The target is pyridoxal kinase from Bilateria, possibly just one domain of it: MSAVEEALRKERNKRVLSIQSHVVHGYAGNKASVFPLQINGFEVDPINSVQFSNHAGNVEFLNLPTRYKHVKGQRLTDVELTELYEGLKLNEINEYSYILTGYCGNVSFLKKIADIITDLKNNDPNVMFVCDPVMGDNGKYYVPKDLLPVYRDVIVPMADVLTPNAFELGYCE

The starting design is an 81-residue minibinder: ETLAEAAREAKEEIAKIAGDPGNEDNVFALIVLGPDGKAKLVPAFKAEKPEGTDVLKHQVIAEFMANPDNLDLFAERVSKL

Backbone model:
Amino acid sequence: MSAVEEALRKERNKRVLSIQSHVVHGYAGNKASVFPLQINGFEVDPINSVQFSNHAGNVEFLNLPTRYKHVKGQRLTDVELTELYEGLKLNEINEYSYILTGYCGNVSFLKKIADIITDLKNNDPNVMFVCDPVMGDNGKYYVPKDLLPVYRDVIVPMADVLTPNAFELGYCE
Amino acid sequence: ETLAEAAREAKEEIAKIAGDPGNEDNVFALIVLGPDGKAKLVPAFKAEKPEGTDVLKHQVIAEFMANPDNLDLFAERVSKL
């Protein structure tokens, strides 16, 4: 395939695999990303790493101003993520030019995300991986600290773009 | 520039844009990673409210993904969001 044909193919394949949170009320993760991507001409395949009633505050800080006292919902497991991706592969529809990741609640799930990214990059080395390394804010973790080595040693080395906040930048060093 | 250097530069820029430590909730950076450990900071972005940060972040990501080839032009376009 010529370089021109590859460029045209990439423009026509504006498919995004987006593995992020979902909230019923408000805007976070996939709920915040799908619409602006669609407006810009992307086809977005969202996998919701969690489905929560609303965004959560940091439950470790009692004096933070939060809008919500409670959060309820479901967390996708690494087994369930594996099954979803297997379905995409079996139907030969796991062809993406872009990967987005965000909130991830545990190491086994993040390691499965790493396996998926690796598989997609093996299929197309030019895939763009945009990583939001969600770990915390204002000196507080949202996620288990054991995610840090996986981000540092596995995920970030595969990323093409990072969107960290000030807290998360401390771990990009 | 390395990722570590870009990260230190981004932290300084976030602090300036936030003004106060309490405003850092609504600021994020976009860092583009290149070959050989090279990184480039696109300027930091501040939402009007902390709860608007994800909305702005994903608007910025979508604009970048649509036009990734020229970071100077991207920075100019995004400044109008």

The site has three parts. Binder strand 1 pairs, backbone to backbone, with the target's D160–P164 stretch. Binder helix 1 lies against target A166, L169 and C172. Binder helix 2 covers a largely hydrophobic surface that includes target L37, F42, Y98, L100 and V130, with the polar Q20 and D132 alongside.

All structures and binding effects here are predictions from modelled interfaces, not measurements. Each design is made from the best so far, the incumbent, and substitutions always refer to the binder.

## Design 1

Against the incumbent, the variant with F28→R, I31→T, H58→S and Q59→Y loses heavily on predicted affinity. In helix 2, S58 gives up histidine's hydrogen bond to target Q20 and bonds to target A32 and S33, while Y59 settles against target P36 and I39. On strand 1, T31 preserves the backbone pairing and R28 forms salt bridges with target D132 and E168. Binder K57 loses its hold on target T163, so R28 may be competing with it, but no substitution is tested alone.

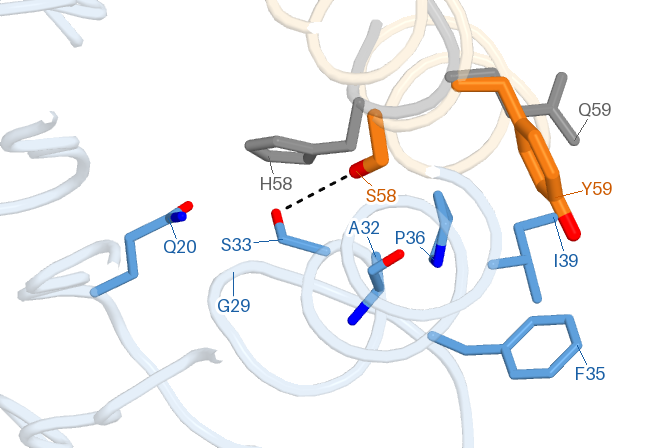
H58→S and Q59→Y near target Q20, A32, S33, P36 and I39, with old side chains gray, new ones orange and target residues blue. Here and below, any dashes link polar atoms that lie close in one sampled model; the text goes by what most predictions agree on, which may be fewer bonds.

## Design 2

The K11→M, A29→V design is predicted to bind the target about as well as the incumbent, which stays. In helix 1, M11 rests on target L169 as lysine did, suggesting that this contact needs only a nonpolar stem. V29 trades a backbone hydrogen bond to target P164 for packing against it.

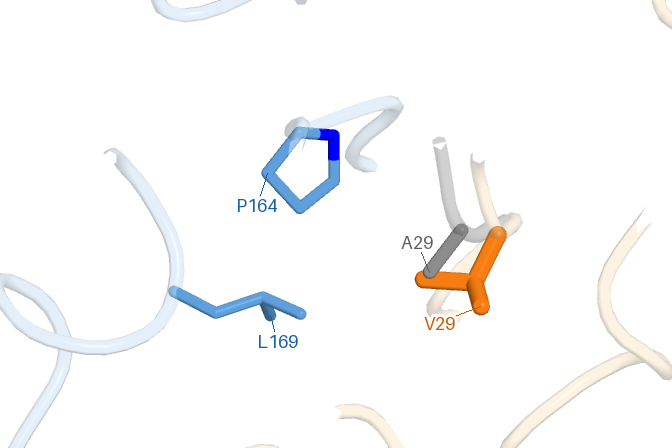
A29→V with target P164 and L169.

## Design 3

With V55→I and K57→N, computed affinity is lower. I55 keeps valine's contact with target Y27 and adds target A32. The shorter, neutral N57, however, loses lysine's salt bridge to target D132 and its backbone hydrogen bond to target T163. That is the likelier cause, although binder H58 also lets go of target Q20.

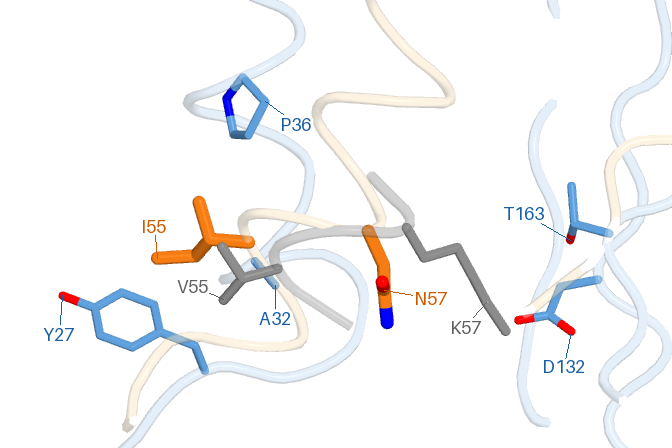
V55→I and K57→N with target Y27, A32, D132 and T163.

## Design 4

Predicted affinity after A29→G, H58→Y, Q59→R and I61→L stands far below the incumbent's. G29 keeps its backbone bond, and R59 only grazes target P36. Y58 hydrogen-bonds to target Q20 and D132 and reaches target L100, while L61 holds target L100 and V130 but loses T163. These contacts do not explain so large a drop.

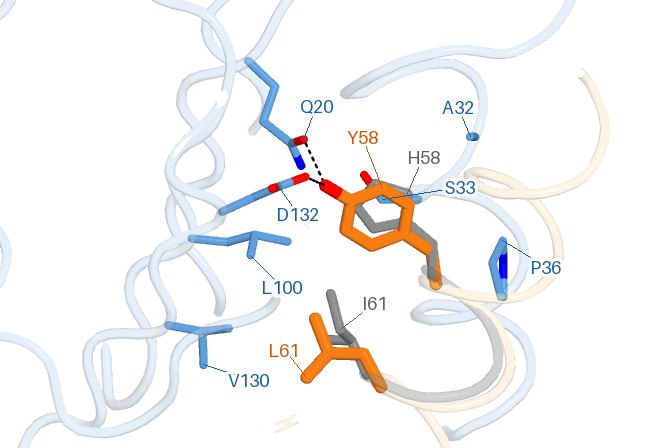
H58→Y and I61→L with target Q20, L100, V130 and D132.

## Design 5

Against the incumbent, the V32→I, K57→E variant loses by a wide margin on modelled affinity. Position 32 on strand 1 hardly meets the target with either side chain. E57 puts a negative charge beside target D132, where lysine made a salt bridge. Turning attraction into repulsion probably accounts for much of the loss.

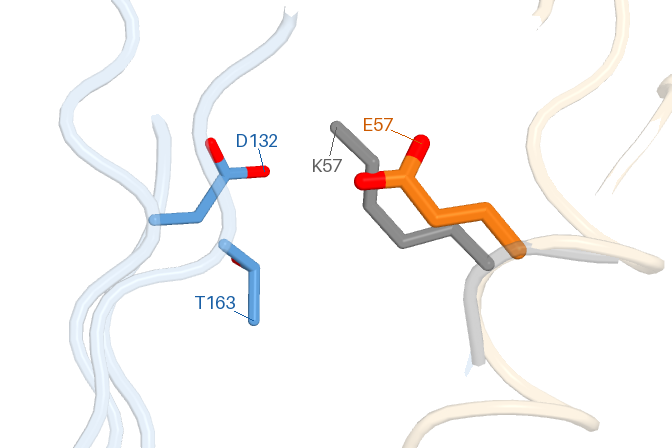
K57→E with target D132 and T163.

## Design 6

The design with L3→Y, R8→H, L33→I and K57→Q is predicted to be a far worse binder than the incumbent. In helix 1, Y3 extends from target C172 to L162 and E173, and H8 loses only a glancing contact. I33 reproduces leucine's strand contacts. Q57 hydrogen-bonds to target T163 but cannot form the salt bridge to target D132. Together with N57 and E57, this suggests that the positive charge matters.

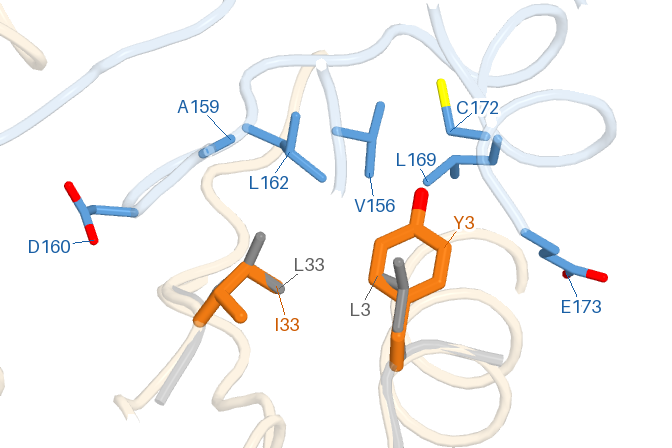
L33→I and L3→Y with target A159, D160, L162, C172 and E173.

## Design 7

With L3→F, A7→G, E24→Y and P43→Q, computed affinity is higher, and this design becomes the incumbent. Leucine at position 3 touched only target C172, whereas the broader F3 ring also covers target L162 and E173. G7, a helical turn away, may leave room for it. Y24 in a loop merely brushes target D137, and Q43 on strand 2 has no lasting contact.

F3 is a plausible contributor, though it is not isolated. Y3 made the same contacts in design 6, where losing K57 may have masked any benefit.

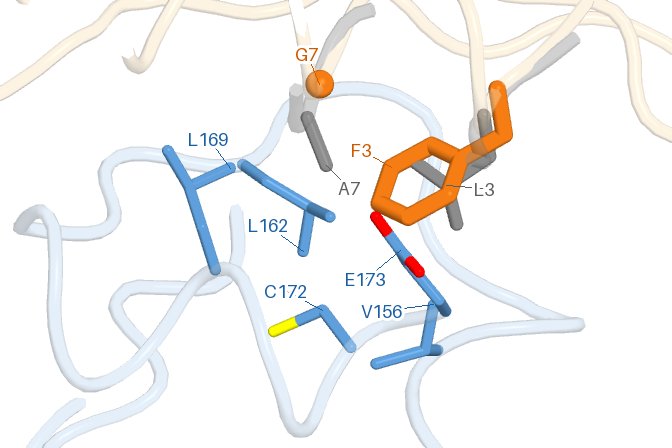
L3→F and A7→G with target L162, L169, C172 and E173.

## Design 8

Predicted affinity after Y24→Q and D72→F stands about level with the incumbent's, so neither is kept. Both positions lie in loops. Q24 rests on target A166. F72 removes the aspartate's repulsion with target E5 but also its salt bridge to target R9, and the two effects may cancel.

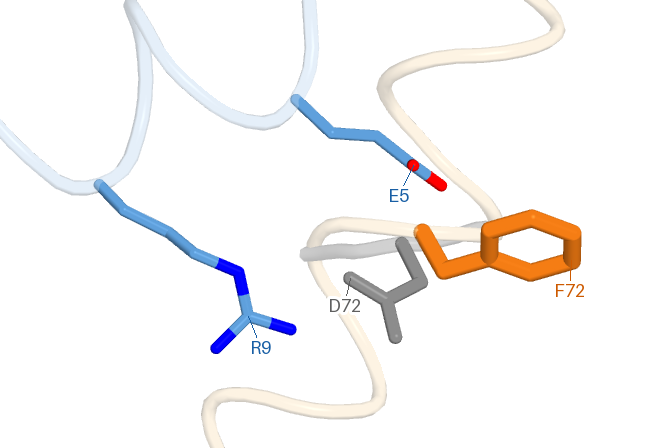
D72→F with target E5 and R9.

## Design 9

Against the incumbent, the A4→R, A29→R variant loses badly on predicted affinity. R4 makes no stable contact. R29 loses the backbone bond to target P164 and lies against target A166, while binder I14 and K11 come away from target A166 and L169. V29 lost the same bond in design 2 without apparent cost, so a long side chain crowding helix 1 is the more likely problem.

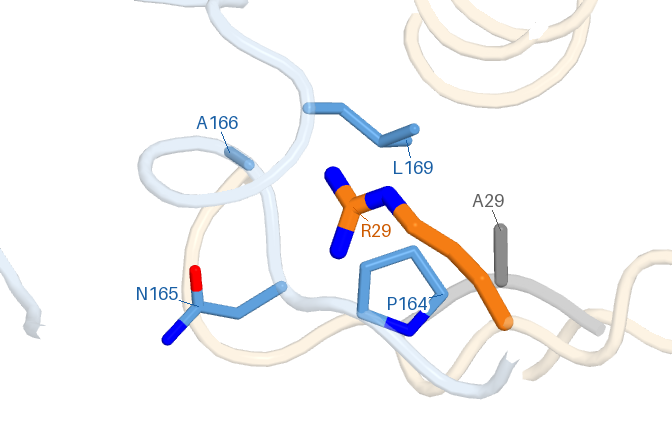
A29→R with target P164, N165, A166 and L169.

## Design 10

The design with A29→P, L30→M, L71→I and R77→G is expected to bind much worse than the incumbent. Proline has no amide hydrogen to donate, and P29 touches target P164 without the backbone bond. Its neighbour M30 keeps target V161 and adds T163. In the loop after helix 2, I71 shifts from target R12 to L8 and R9, while G77 gives up a salt bridge to target D160 along with a repulsion from target K121. A distorted strand is one possible cause among several.

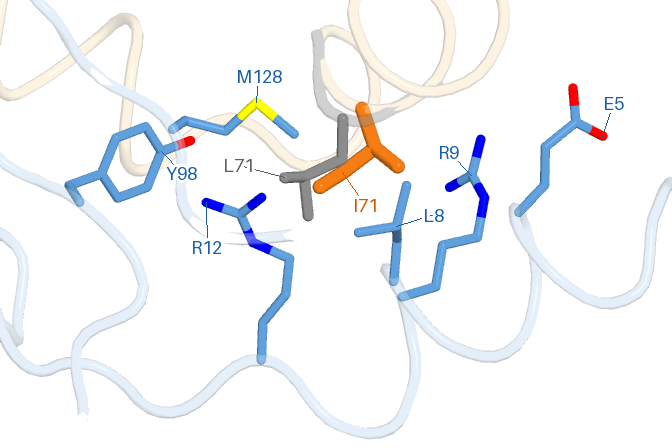
L71→I with target L8, R9 and R12.

## Design 11

With I31→F and P68→Q, modelled affinity is lower. F31 keeps the backbone bond to target L162 and the contact with target P164, and adds target L169. In the loop, Q68 loses the backbone bond that proline made to target R9. Either that loss or the ring's bulk could outweigh the added packing.

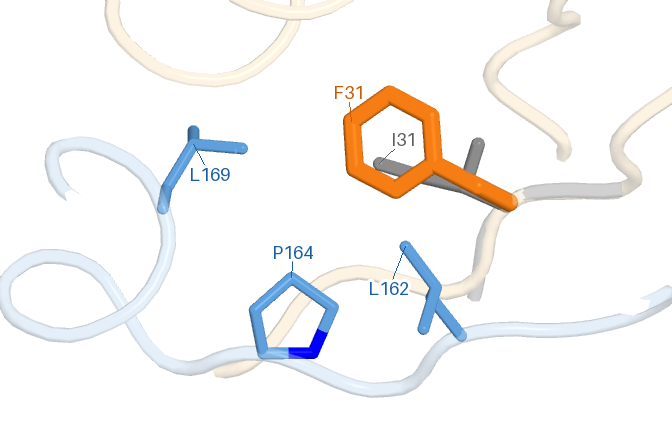
I31→F with target L162, P164 and L169.

## Design 12

Predicted affinity after H58→Q and M65→L is roughly level with the incumbent's, and the incumbent stays. Q58 reproduces histidine's bond to target Q20 and its packing on target A32 and S33, consistent with a need for a medium-sized polar side chain. L65 loses target L37 but still sits against target F42, Y98 and V130, apparently enough for this hydrophobic pocket.

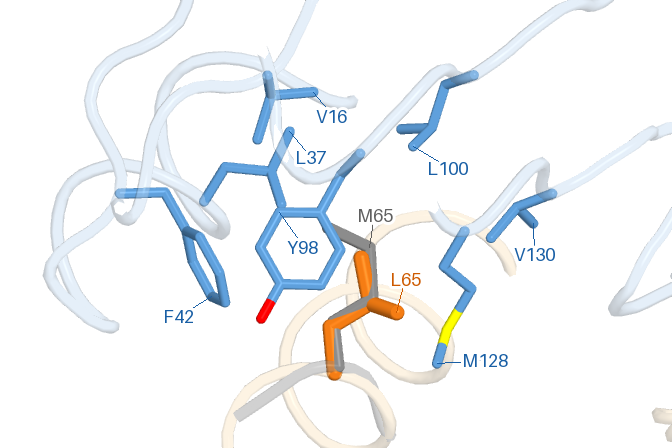
M65→L with target L37, F42, Y98 and V130.

## Design 13

Against the incumbent, the A4→Q, E51→A variant roughly ties on computed affinity and is not adopted. The original residues only skim target E173 and T66, respectively, and their replacements make no lasting contact. Both positions seem peripheral.

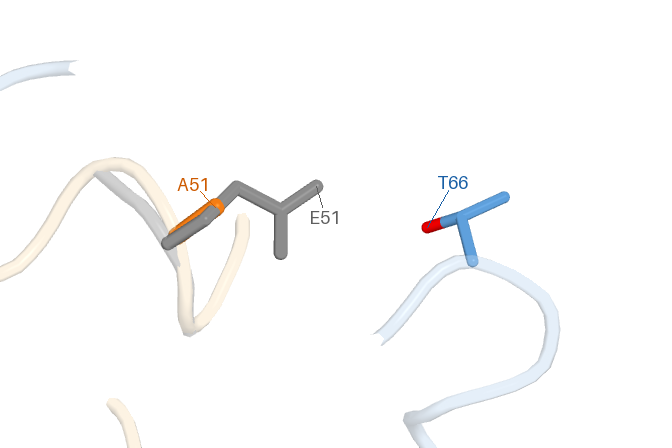
E51→A with target T66.

## Design 14

The design with V27→L, A29→V, E63→S and F64→L is predicted to be a worse binder than the incumbent. L27 stays marginal, S63 loses a faint contact with target N40, and V29 this time keeps its backbone bond. L64 holds target V161 but no longer reaches M128. Binder F3 also moves from target L162, C172 and E173 to V156 and P157. The changed packing at positions 64 and 3 may explain the drop better than V29, which was tolerated earlier.

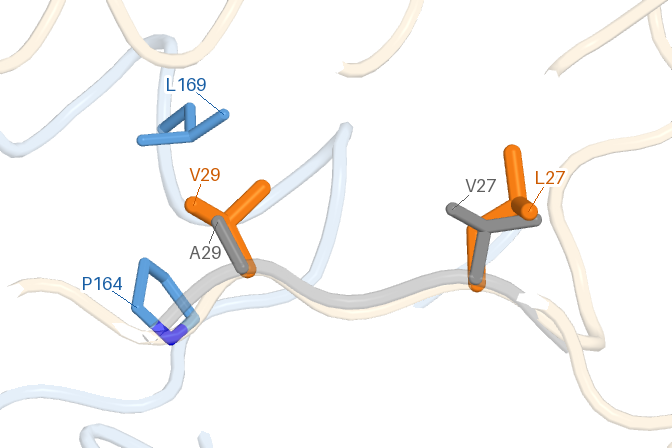
A29→V and V27→L with target P164 and L169.

## Design 15

With I14→W and A75→G, predicted affinity is higher, and this design becomes the incumbent. Isoleucine in helix 1 touched only target A166, while the large indole of W14 spans target A166 and L169. Binder F3 now reaches target L169 too. G75 loses only faint contacts with target E5 and L8. Fuller burial of the target's nonpolar helix face is the likely reason, though the substitutions are not tested separately.

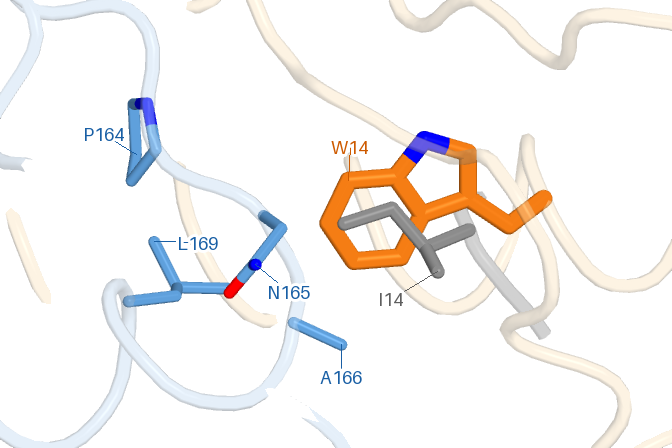
I14→W with target A166 and L169.

## What the target wants

The best design overall is design 15: ETFAEAGREAKEEWAKIAGDPGNYDNVFALIVLGPDGKAKLVQAFKAEKPEGTDVLKHQVIAEFMANPDNLDLFGERVSKL

It carries L3→F, A7→G, I14→W, E24→Y, P43→Q and A75→G. Its modelled interface is confident, and it is predicted to bind far better than the start.

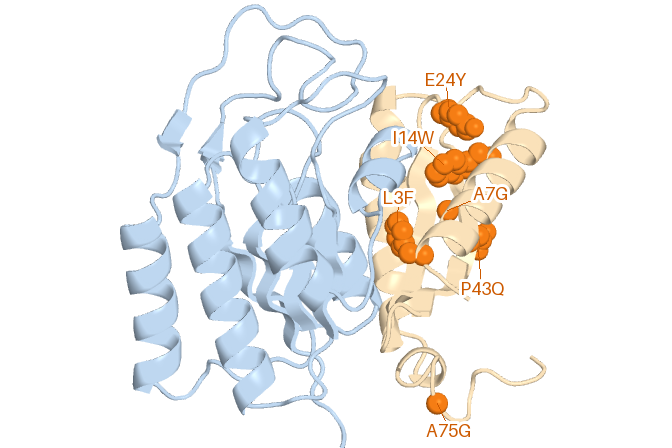
The final complex, with the target pale blue, the binder pale orange and side chains that differ from the start as orange spheres.

The predictions favor aromatic side chains at binder positions 3 and 14, covering target L162, A166, L169 and C172. They favor an intact strand pairing through binder 29, 31 and 33, with alanine or perhaps valine at 29. On helix 2, they favor lysine at 57 opposite target D132, histidine or glutamine at 58, and hydrophobic residues at 61, 64 and 65: isoleucine against target V130, phenylalanine against target M128 and V161, and methionine or leucine against target F42 and Y98.

The clearest thing to avoid is a neutral or acidic residue at binder 57. Arginine, proline or glycine at 29, and serine or tyrosine at 58, appear only in designs with large predicted losses, although always alongside other substitutions.